Interviewer: What surface does this 87-residue minibinder cover on its target, a DUF302 domain-containing protein from Sulfolobales?

The target sequence is: MVQVLKSKYDFNTTLSKLESSILSHNMRIVSRVNAQENLAKAGFRIGGNYIFEVFRPDFAYRLFQKDLRMGIEPPLRIYVFESGGEVYVEYFKPSEVFSKWGEEEISRELDKIFDDIVGDALT

The starting binder is: SAAEDDREVERLLAAADWNNPSDDTQREIVEAVIEYALRAGKMSPRKAARGRRRLNEDLASGSKDLDPFWDILLDLIVAGGDEYDDN

The predicted pose of the binder on its target:
């Protein structure tokens, strides 16, 4: 199930707090997508739009030991966007992402970690 | 046993500082993954030797870039699964 939370902080502060929270939960930021910056290079102006792609190697190890086909899913994403003058943080619950594989144990652990990352960042 | 080795690998990986692992931590992790895969019959000695050599060369370079460590580790994790089909 997709989670969408409103941030009480402006866009750049929300990014900074998310980054700190991801790292403090020992999660690796595998890559980033800054759509606002990318589209600005092409001459288009949009509001803030940013994706953190994150995962932890210990969870990758456990998933790959179960079924290498699940390797299509990581890294997982935490998405930040501006809409109607507000800032939102969006992510799929890991348990929703992995449900199609019948994997519930590892993904429920990840649900808590993602909820804590985003919750801590927005407090 | 392979089951005991697997739990040891999971324990080491869960305890690791993924944003700033020391050289000793990197060596310990890579060796644990290799030993599990060898004992489980999931990795050839040739692949294991290559993984060890790649890490040694990276650490000897003195580079602070963690990307090579990540590439080596992922390759070893995937290699440890590729030789075994549970289906």
């Amino acid at each position: 199930m997709v989670q969408v939370l409103k941030s009480k902080y402006d866009f750049n502060t929300t990014l900074s707090k998310l980054e700190s929270s991801i790292l403090s939960h020992n999660m690796r930021i595998v890559s980033r997508v800054n759509a606002q910056e990318n589209l600005a290079k092409a001459g288009f102006r949009i509001g803030g739009n940013y994706i953190f792609e994150v995962f932890r190697p210990d969870f990758a190890y456990r998933l790959f030991q179960k079924d290498l086909r699940m390797g299509i899913e990581p890294p997982l994403r935490i998405y930040v966007f501006e809409s109607g003058g507000e800032v939102y943080v969006e992510y799929f619950k890991p348990s929703e992402v992995f449900s199609k594989w019948g994997e519930e144990e590892i993904s429920r652990e990840l649900d808590k970690i993602f909820d804590d990352i985003v919750g801590d960042a927005l407090t | 046993s392979a089951a005991e080795d697997d739990r040891e690998v999971e324990r080491l990986l869960a305890a690791a500082d993924w944003n700033n692992p020391s050289d000793d931590t990197q060596r310990e992790i890579v060796e644990a993954v290799i030993e599990y895969a060898l004992r489980a019959g999931k990795m050839s000695p040739r692949k294991a030797a290559r993984g060890r050599r790649r890490l040694n060369e990276d650490l000897a370079s003195g580079s602070k870039d963690l990307d090579p460590f990540w590439d080596i580790l992922l390759d070893l994790i995937v290699a440890g699964g590729d030789e075994y089909d549970d289906n």

Designer: It covers a helical stretch of the target carrying P57, D58, Y61, R62, F64 and Q65, along with loop residue N26 and strand residue R28. All structures and binding changes here are computed predictions, not observations.

Interviewer: Is it true that the binder swap W70M would leave binding unaffected?

Designer: No, predicted binding rises. In helix 4, tryptophan rests against target R28 and P57. Methionine keeps both and reaches F55, perhaps because a flexible chain fits better. Binder W18 gains packing and a backbone hydrogen bond with target R28, and binder N19 bonds to the target's M27 backbone. This mutant becomes the incumbent, the design we build on and compare against.

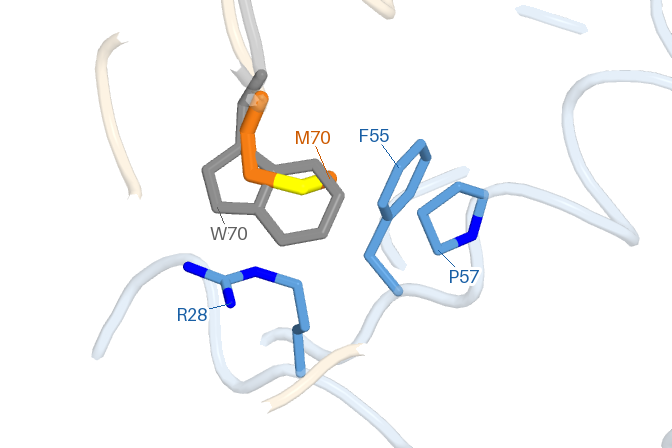
W70M beside target R28, F55 and P57, with the old side chain gray, the new orange and target residues blue. Throughout, dashed lines are the polar contacts of just the one model drawn; the text counts only contacts that most of the models share.

Interviewer: Would the binder bind better or worse after L74M?

Designer: Neither, it's predicted to be similar. This helix 4 position trades target F64 for F55, plausibly an even exchange of hydrophobic contacts. Leucine stays.

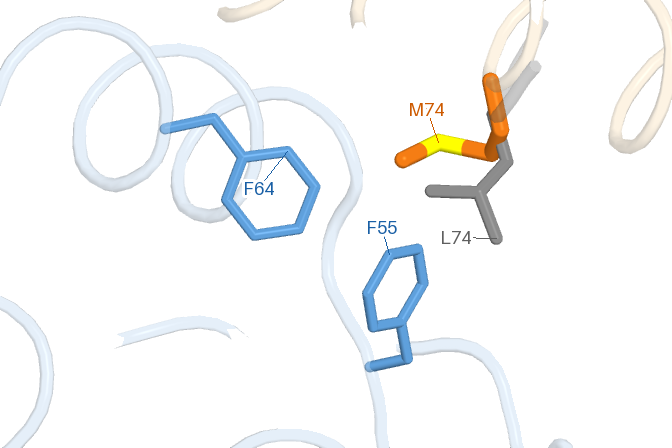
L74M with target F55 and F64.

Interviewer: Is L66M+I77Y+G80A+D82P harmful or helpful to the complex?

Designer: Roughly neutral in the model, so the incumbent stands. Y77 keeps target Y61 and F64, adds P57 and A60, and hydrogen-bonds to P57's backbone. P82 meets target Q65, which A80 grazes. But M66 withdraws from target R28, and binder D67 loses its salt bridge there. Gains and losses may cancel.

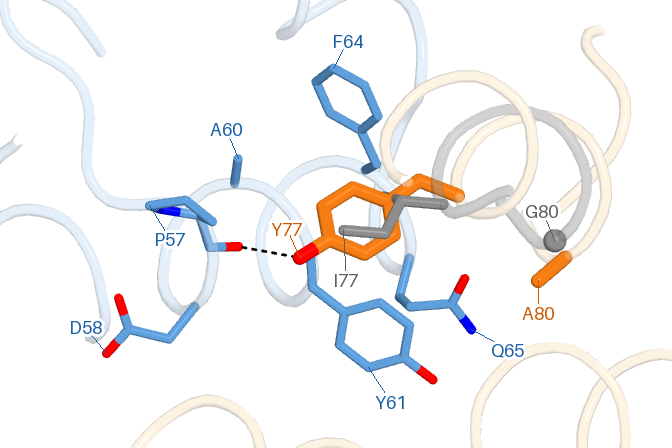
I77Y+G80A with target P57, A60, Y61, F64 and Q65.

Interviewer: Is binding preserved, improved or reduced following A16L?

Designer: Greatly reduced, the prediction says. Either loop residue hydrogen-bonds through its backbone to target N26, and binder L74 even gains target F55, so the contacts don't explain the drop.

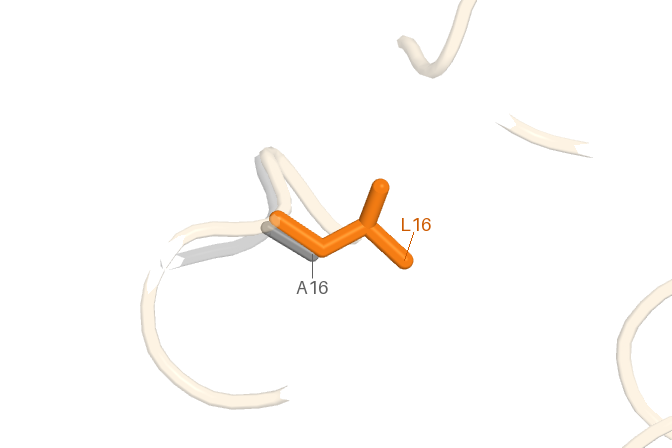
A16L, with no target residue close enough to draw.

Interviewer: Before I put D82G on the order sheet, does it hurt binding?

Designer: No, it's predicted to help. The loop aspartate has no steady target contact, and glycine only brushes target L68. Added flexibility or the removal of a charge might be responsible. This mutant is the new incumbent.

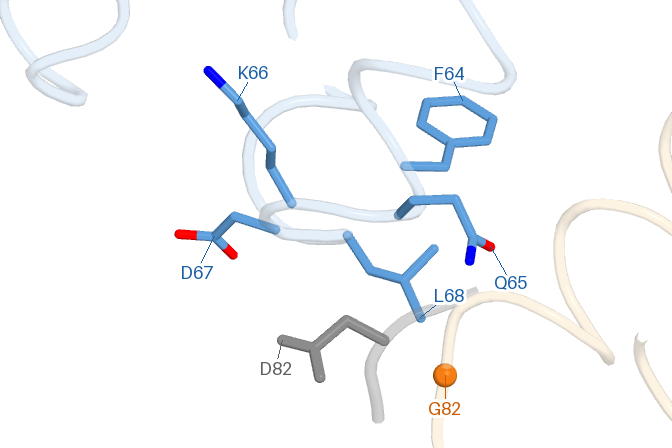
D82G near target F64, Q65 and L68.

Interviewer: Would W18H leave binding unaffected?

Designer: No, predicted binding drops sharply. The loop tryptophan lies against target N26, R28 and P57, with backbone hydrogen bonds to N26 and R28. The mutant can't be placed reliably; histidine's smaller ring probably can't fill that space.

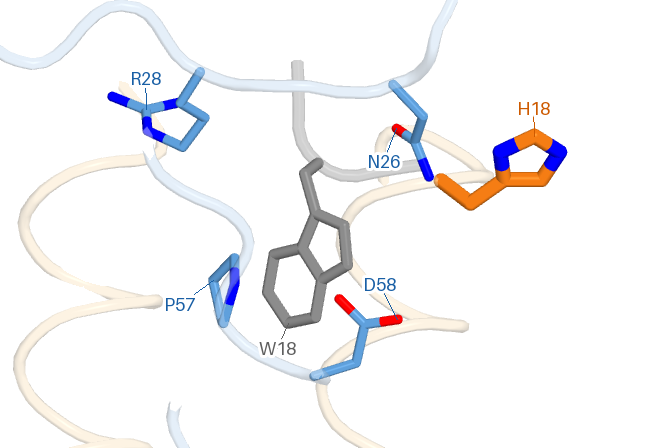
W18H laid onto the incumbent's pose, with target N26, R28 and P57.

Interviewer: Better or worse after N19Y?

Designer: Worse, by the prediction. This loop asparagine hydrogen-bonds to the target's M27 backbone, whereas tyrosine leans on target L23. The packing apparently doesn't repay the lost bond.

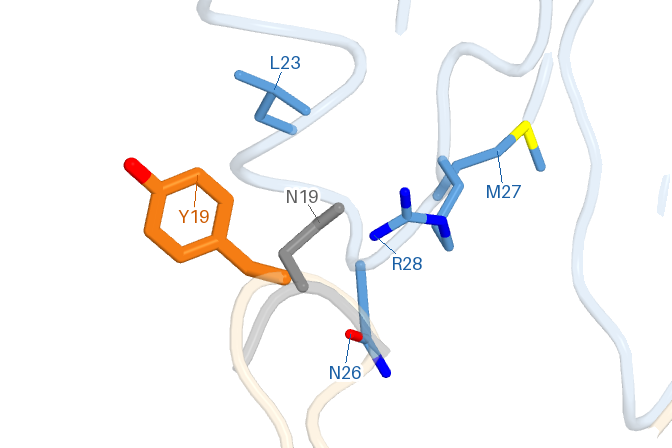
N19Y with target L23 and M27.

Interviewer: Is E10D+A14E+N19E+G82S harmful or helpful?

Designer: Very harmful in the model, which finds no dependable binding arrangement. In the incumbent, E10 contacts target Y61 and R62, N19 bonds to target M27, and A14 and G82 skim target D58 and L68, respectively. A new negative charge near D58 could be repelled, but no single swap can be blamed.

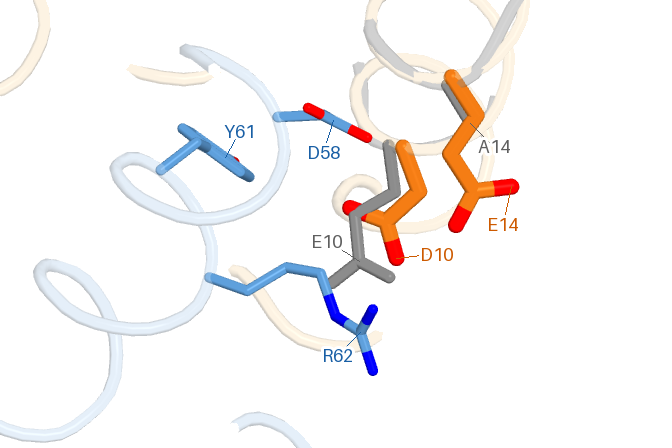
E10D+A14E laid onto the incumbent's pose, with target D58, Y61 and R62.

Interviewer: Does T25D preserve, improve or reduce binding?

Designer: Predicted binding is preserved. Neither residue at this helix 2 position makes lasting contact with the target, which probably explains the tolerance. Threonine stays.

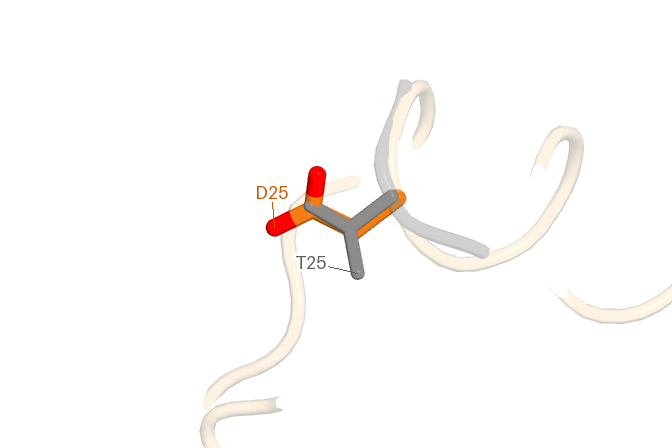
T25D, with no target residue close enough to draw.

Interviewer: Before I order W18R, does it hurt?

Designer: Yes, predicted binding suffers badly, and the binder's placement becomes uncertain. Arginine is long but lacks the broad ring that covers target N26, R28 and P57, and R28 may repel its charge. Together with histidine's result, that suggests tryptophan's shape matters.

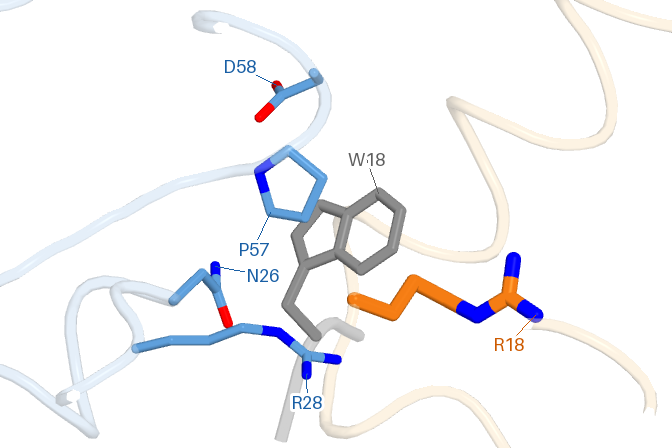
W18R with target N26, R28, P57 and D58.

Interviewer: Is it true that D6N+P21I+L66K+G81A would leave binding unchanged?

Designer: No, computed binding rises. In helix 4, A81 settles against target F64 and L68, which glycine only grazes. In helix 1, N6 keeps the hydrogen bond to target Y61 and adds packing. K66 eases off target R28, and position 21 still has no steady contact. The added packing may help, though no swap is isolated. All four enter the incumbent.

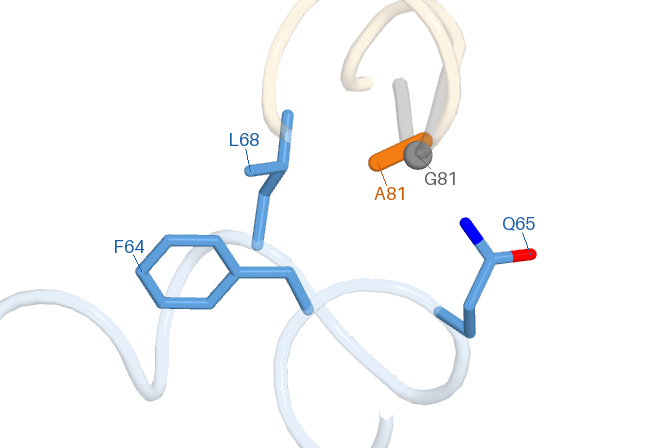
G81A with target F64, Q65 and L68.

Interviewer: Would it bind better or worse after M70W?

Designer: Worse, as modelled. Restored tryptophan keeps target R28 but loses F55 and P57, and binder W18 loses its hold on R28. The bulky ring seems to disturb that neighboring contact.

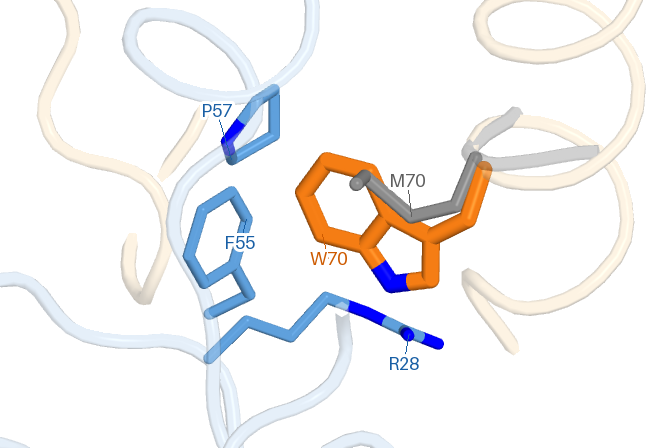
M70W with target R28, F55 and P57.

Interviewer: Is L74M harmful or helpful on this incumbent?

Designer: Neither; it's again predicted to be roughly neutral. The side chain shifts from target F64 to F55 as before, and leucine is retained.

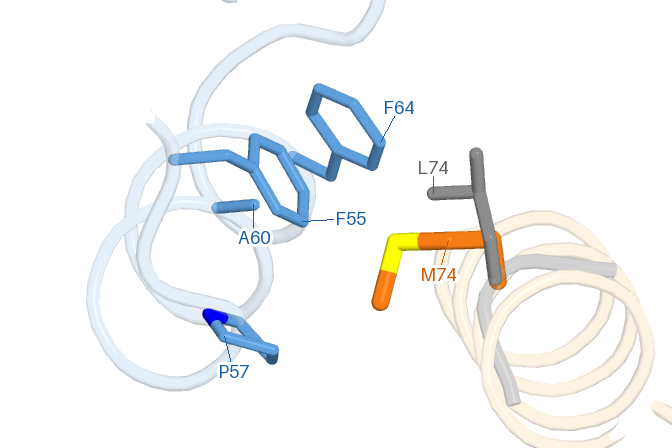
L74M with target F55, P57, A60 and F64.

Interviewer: Is binding preserved, improved or reduced following N6H+K66M+L74N+A81L?

Designer: Heavily reduced, in the prediction. Polar N74 gives up leucine's contact with target F64. H6 adds a hydrogen bond to target Q65, and L81 trades target L68 for Q65, while binder Y36 loses Q65 and binder E10 loses target R62. Position 66 still just skims target R28. Lost hydrophobic packing and crowding around Q65 are both plausible causes.

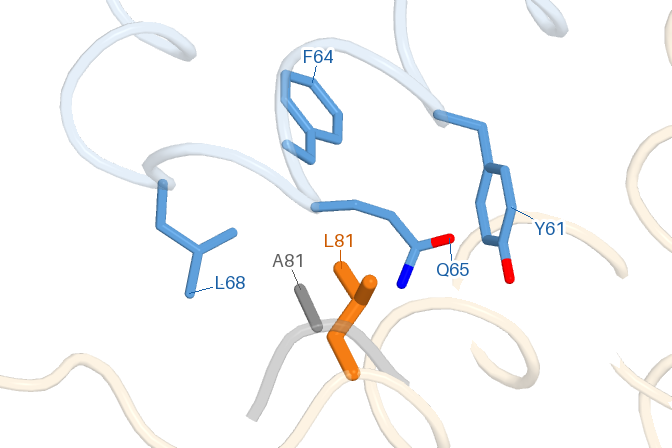
A81L with target F64, Q65 and L68.

Interviewer: Before E10G+Y36L+M70F+A81R goes on the order sheet, does it hurt?

Designer: Yes, modelled binding suffers severely. G10 loses the packing against target Y61 and R62, L36 in helix 2 lacks tyrosine's hydroxyl for target Q65, and F70 misses target F55. R81 bonds to the target's F64 backbone, and binder W18 exchanges its bond to target R28 for one to D58. The losses seem to outweigh the gains, but I can't apportion them.

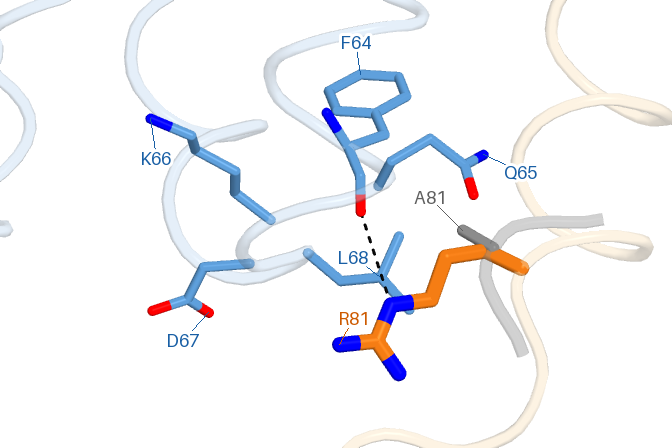
A81R with target F64, Q65 and L68.

Interviewer: Would N6F+W18H+K66D+I77Y leave binding unaffected?

Designer: No, predicted binding falls steeply, with no trustworthy structure to inspect. The swaps alter residues touching target N26, R28, P57, Y61 and F64. W18H could suffice, given its effect alone, but the others may contribute.

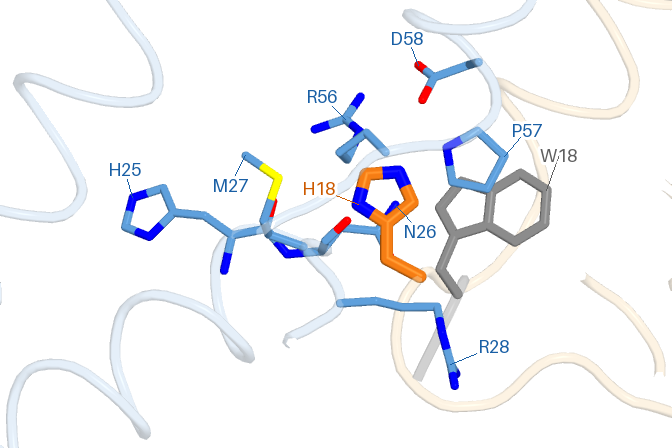
W18H laid onto the incumbent's pose, with target N26, R28, P57 and D58.

Interviewer: Better or worse after N6V?

Designer: Worse, the model suggests. Valine's side chain can't hydrogen-bond, and it only brushes target Y61 and Q65. Binder L73 gains target P57, apparently too little to replace asparagine's bond and packing with Y61.

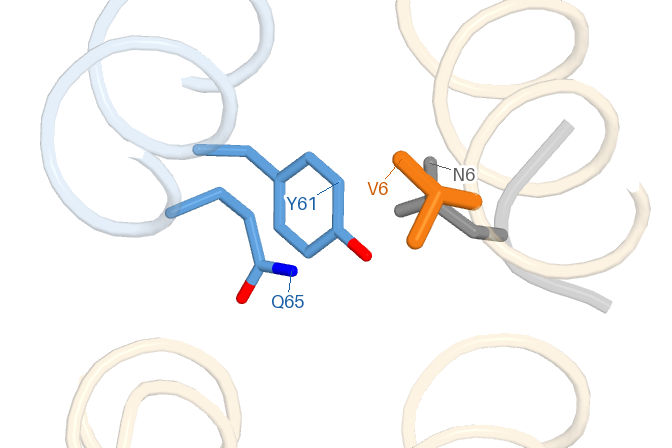
N6V with target Y61 and Q65.

Interviewer: Is L13Y harmful or helpful?

Designer: It's predicted to be very harmful. Tyrosine still contacts target D58 and Y61 from helix 1, but binder E10 loses target Y61 and R62, and binder M70 loses target F55. Binder W18 gains target R56 and D58, so the larger ring may shift how the binder sits.

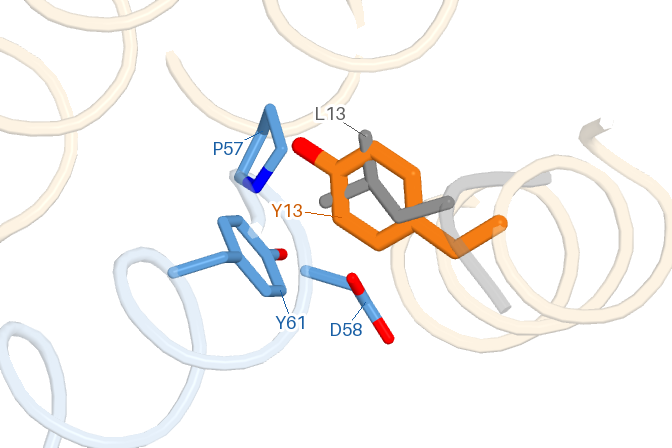
L13Y with target P57, D58 and Y61.

Interviewer: Which design ranks highest overall?

Designer: The one carrying D6N+P21I+L66K+W70M+G81A+D82G. It's predicted to bind far better than the start, with a confidently modelled interface.

Its sequence is: SAAEDNREVERLLAAADWNNISDDTQREIVEAVIEYALRAGKMSPRKAARGRRRLNEDLASGSKDKDPFMDILLDLIVAGAGEYDDN

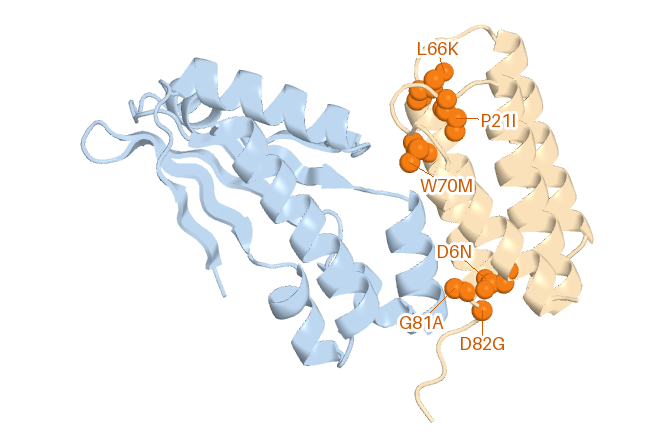
The whole final complex, target pale blue and binder pale orange, with side chains that differ from the start as orange spheres.

Interviewer: What does this target want from a binder?

Designer: Around target N26, R28 and P57, the predictions favor a binder loop with tryptophan at 18, small alanine at 16 and hydrogen-bonding asparagine at 19. Beside it, they favor flexible methionine at 70, reaching target F55, while binder D67 forms a salt bridge with R28.

At target Y61, they favor asparagine at 6 for hydrogen bonding and leucine at 13 for packing, supported by binder V9 and E10. Target F64 takes hydrophobic side chains: leucine at 74, where methionine is also tolerated, plus binder I77, V78 and A81. Binder Y36 bonds to target Q65. The evidence for E10, Y36 and A81 comes only from combined swaps, and V9 and V78 are never varied.

The predictions argue against histidine or arginine at 18, leucine at 16, valine at 6, and large aromatic rings at 13, 19 or 70, where a new contact can come at the cost of existing ones.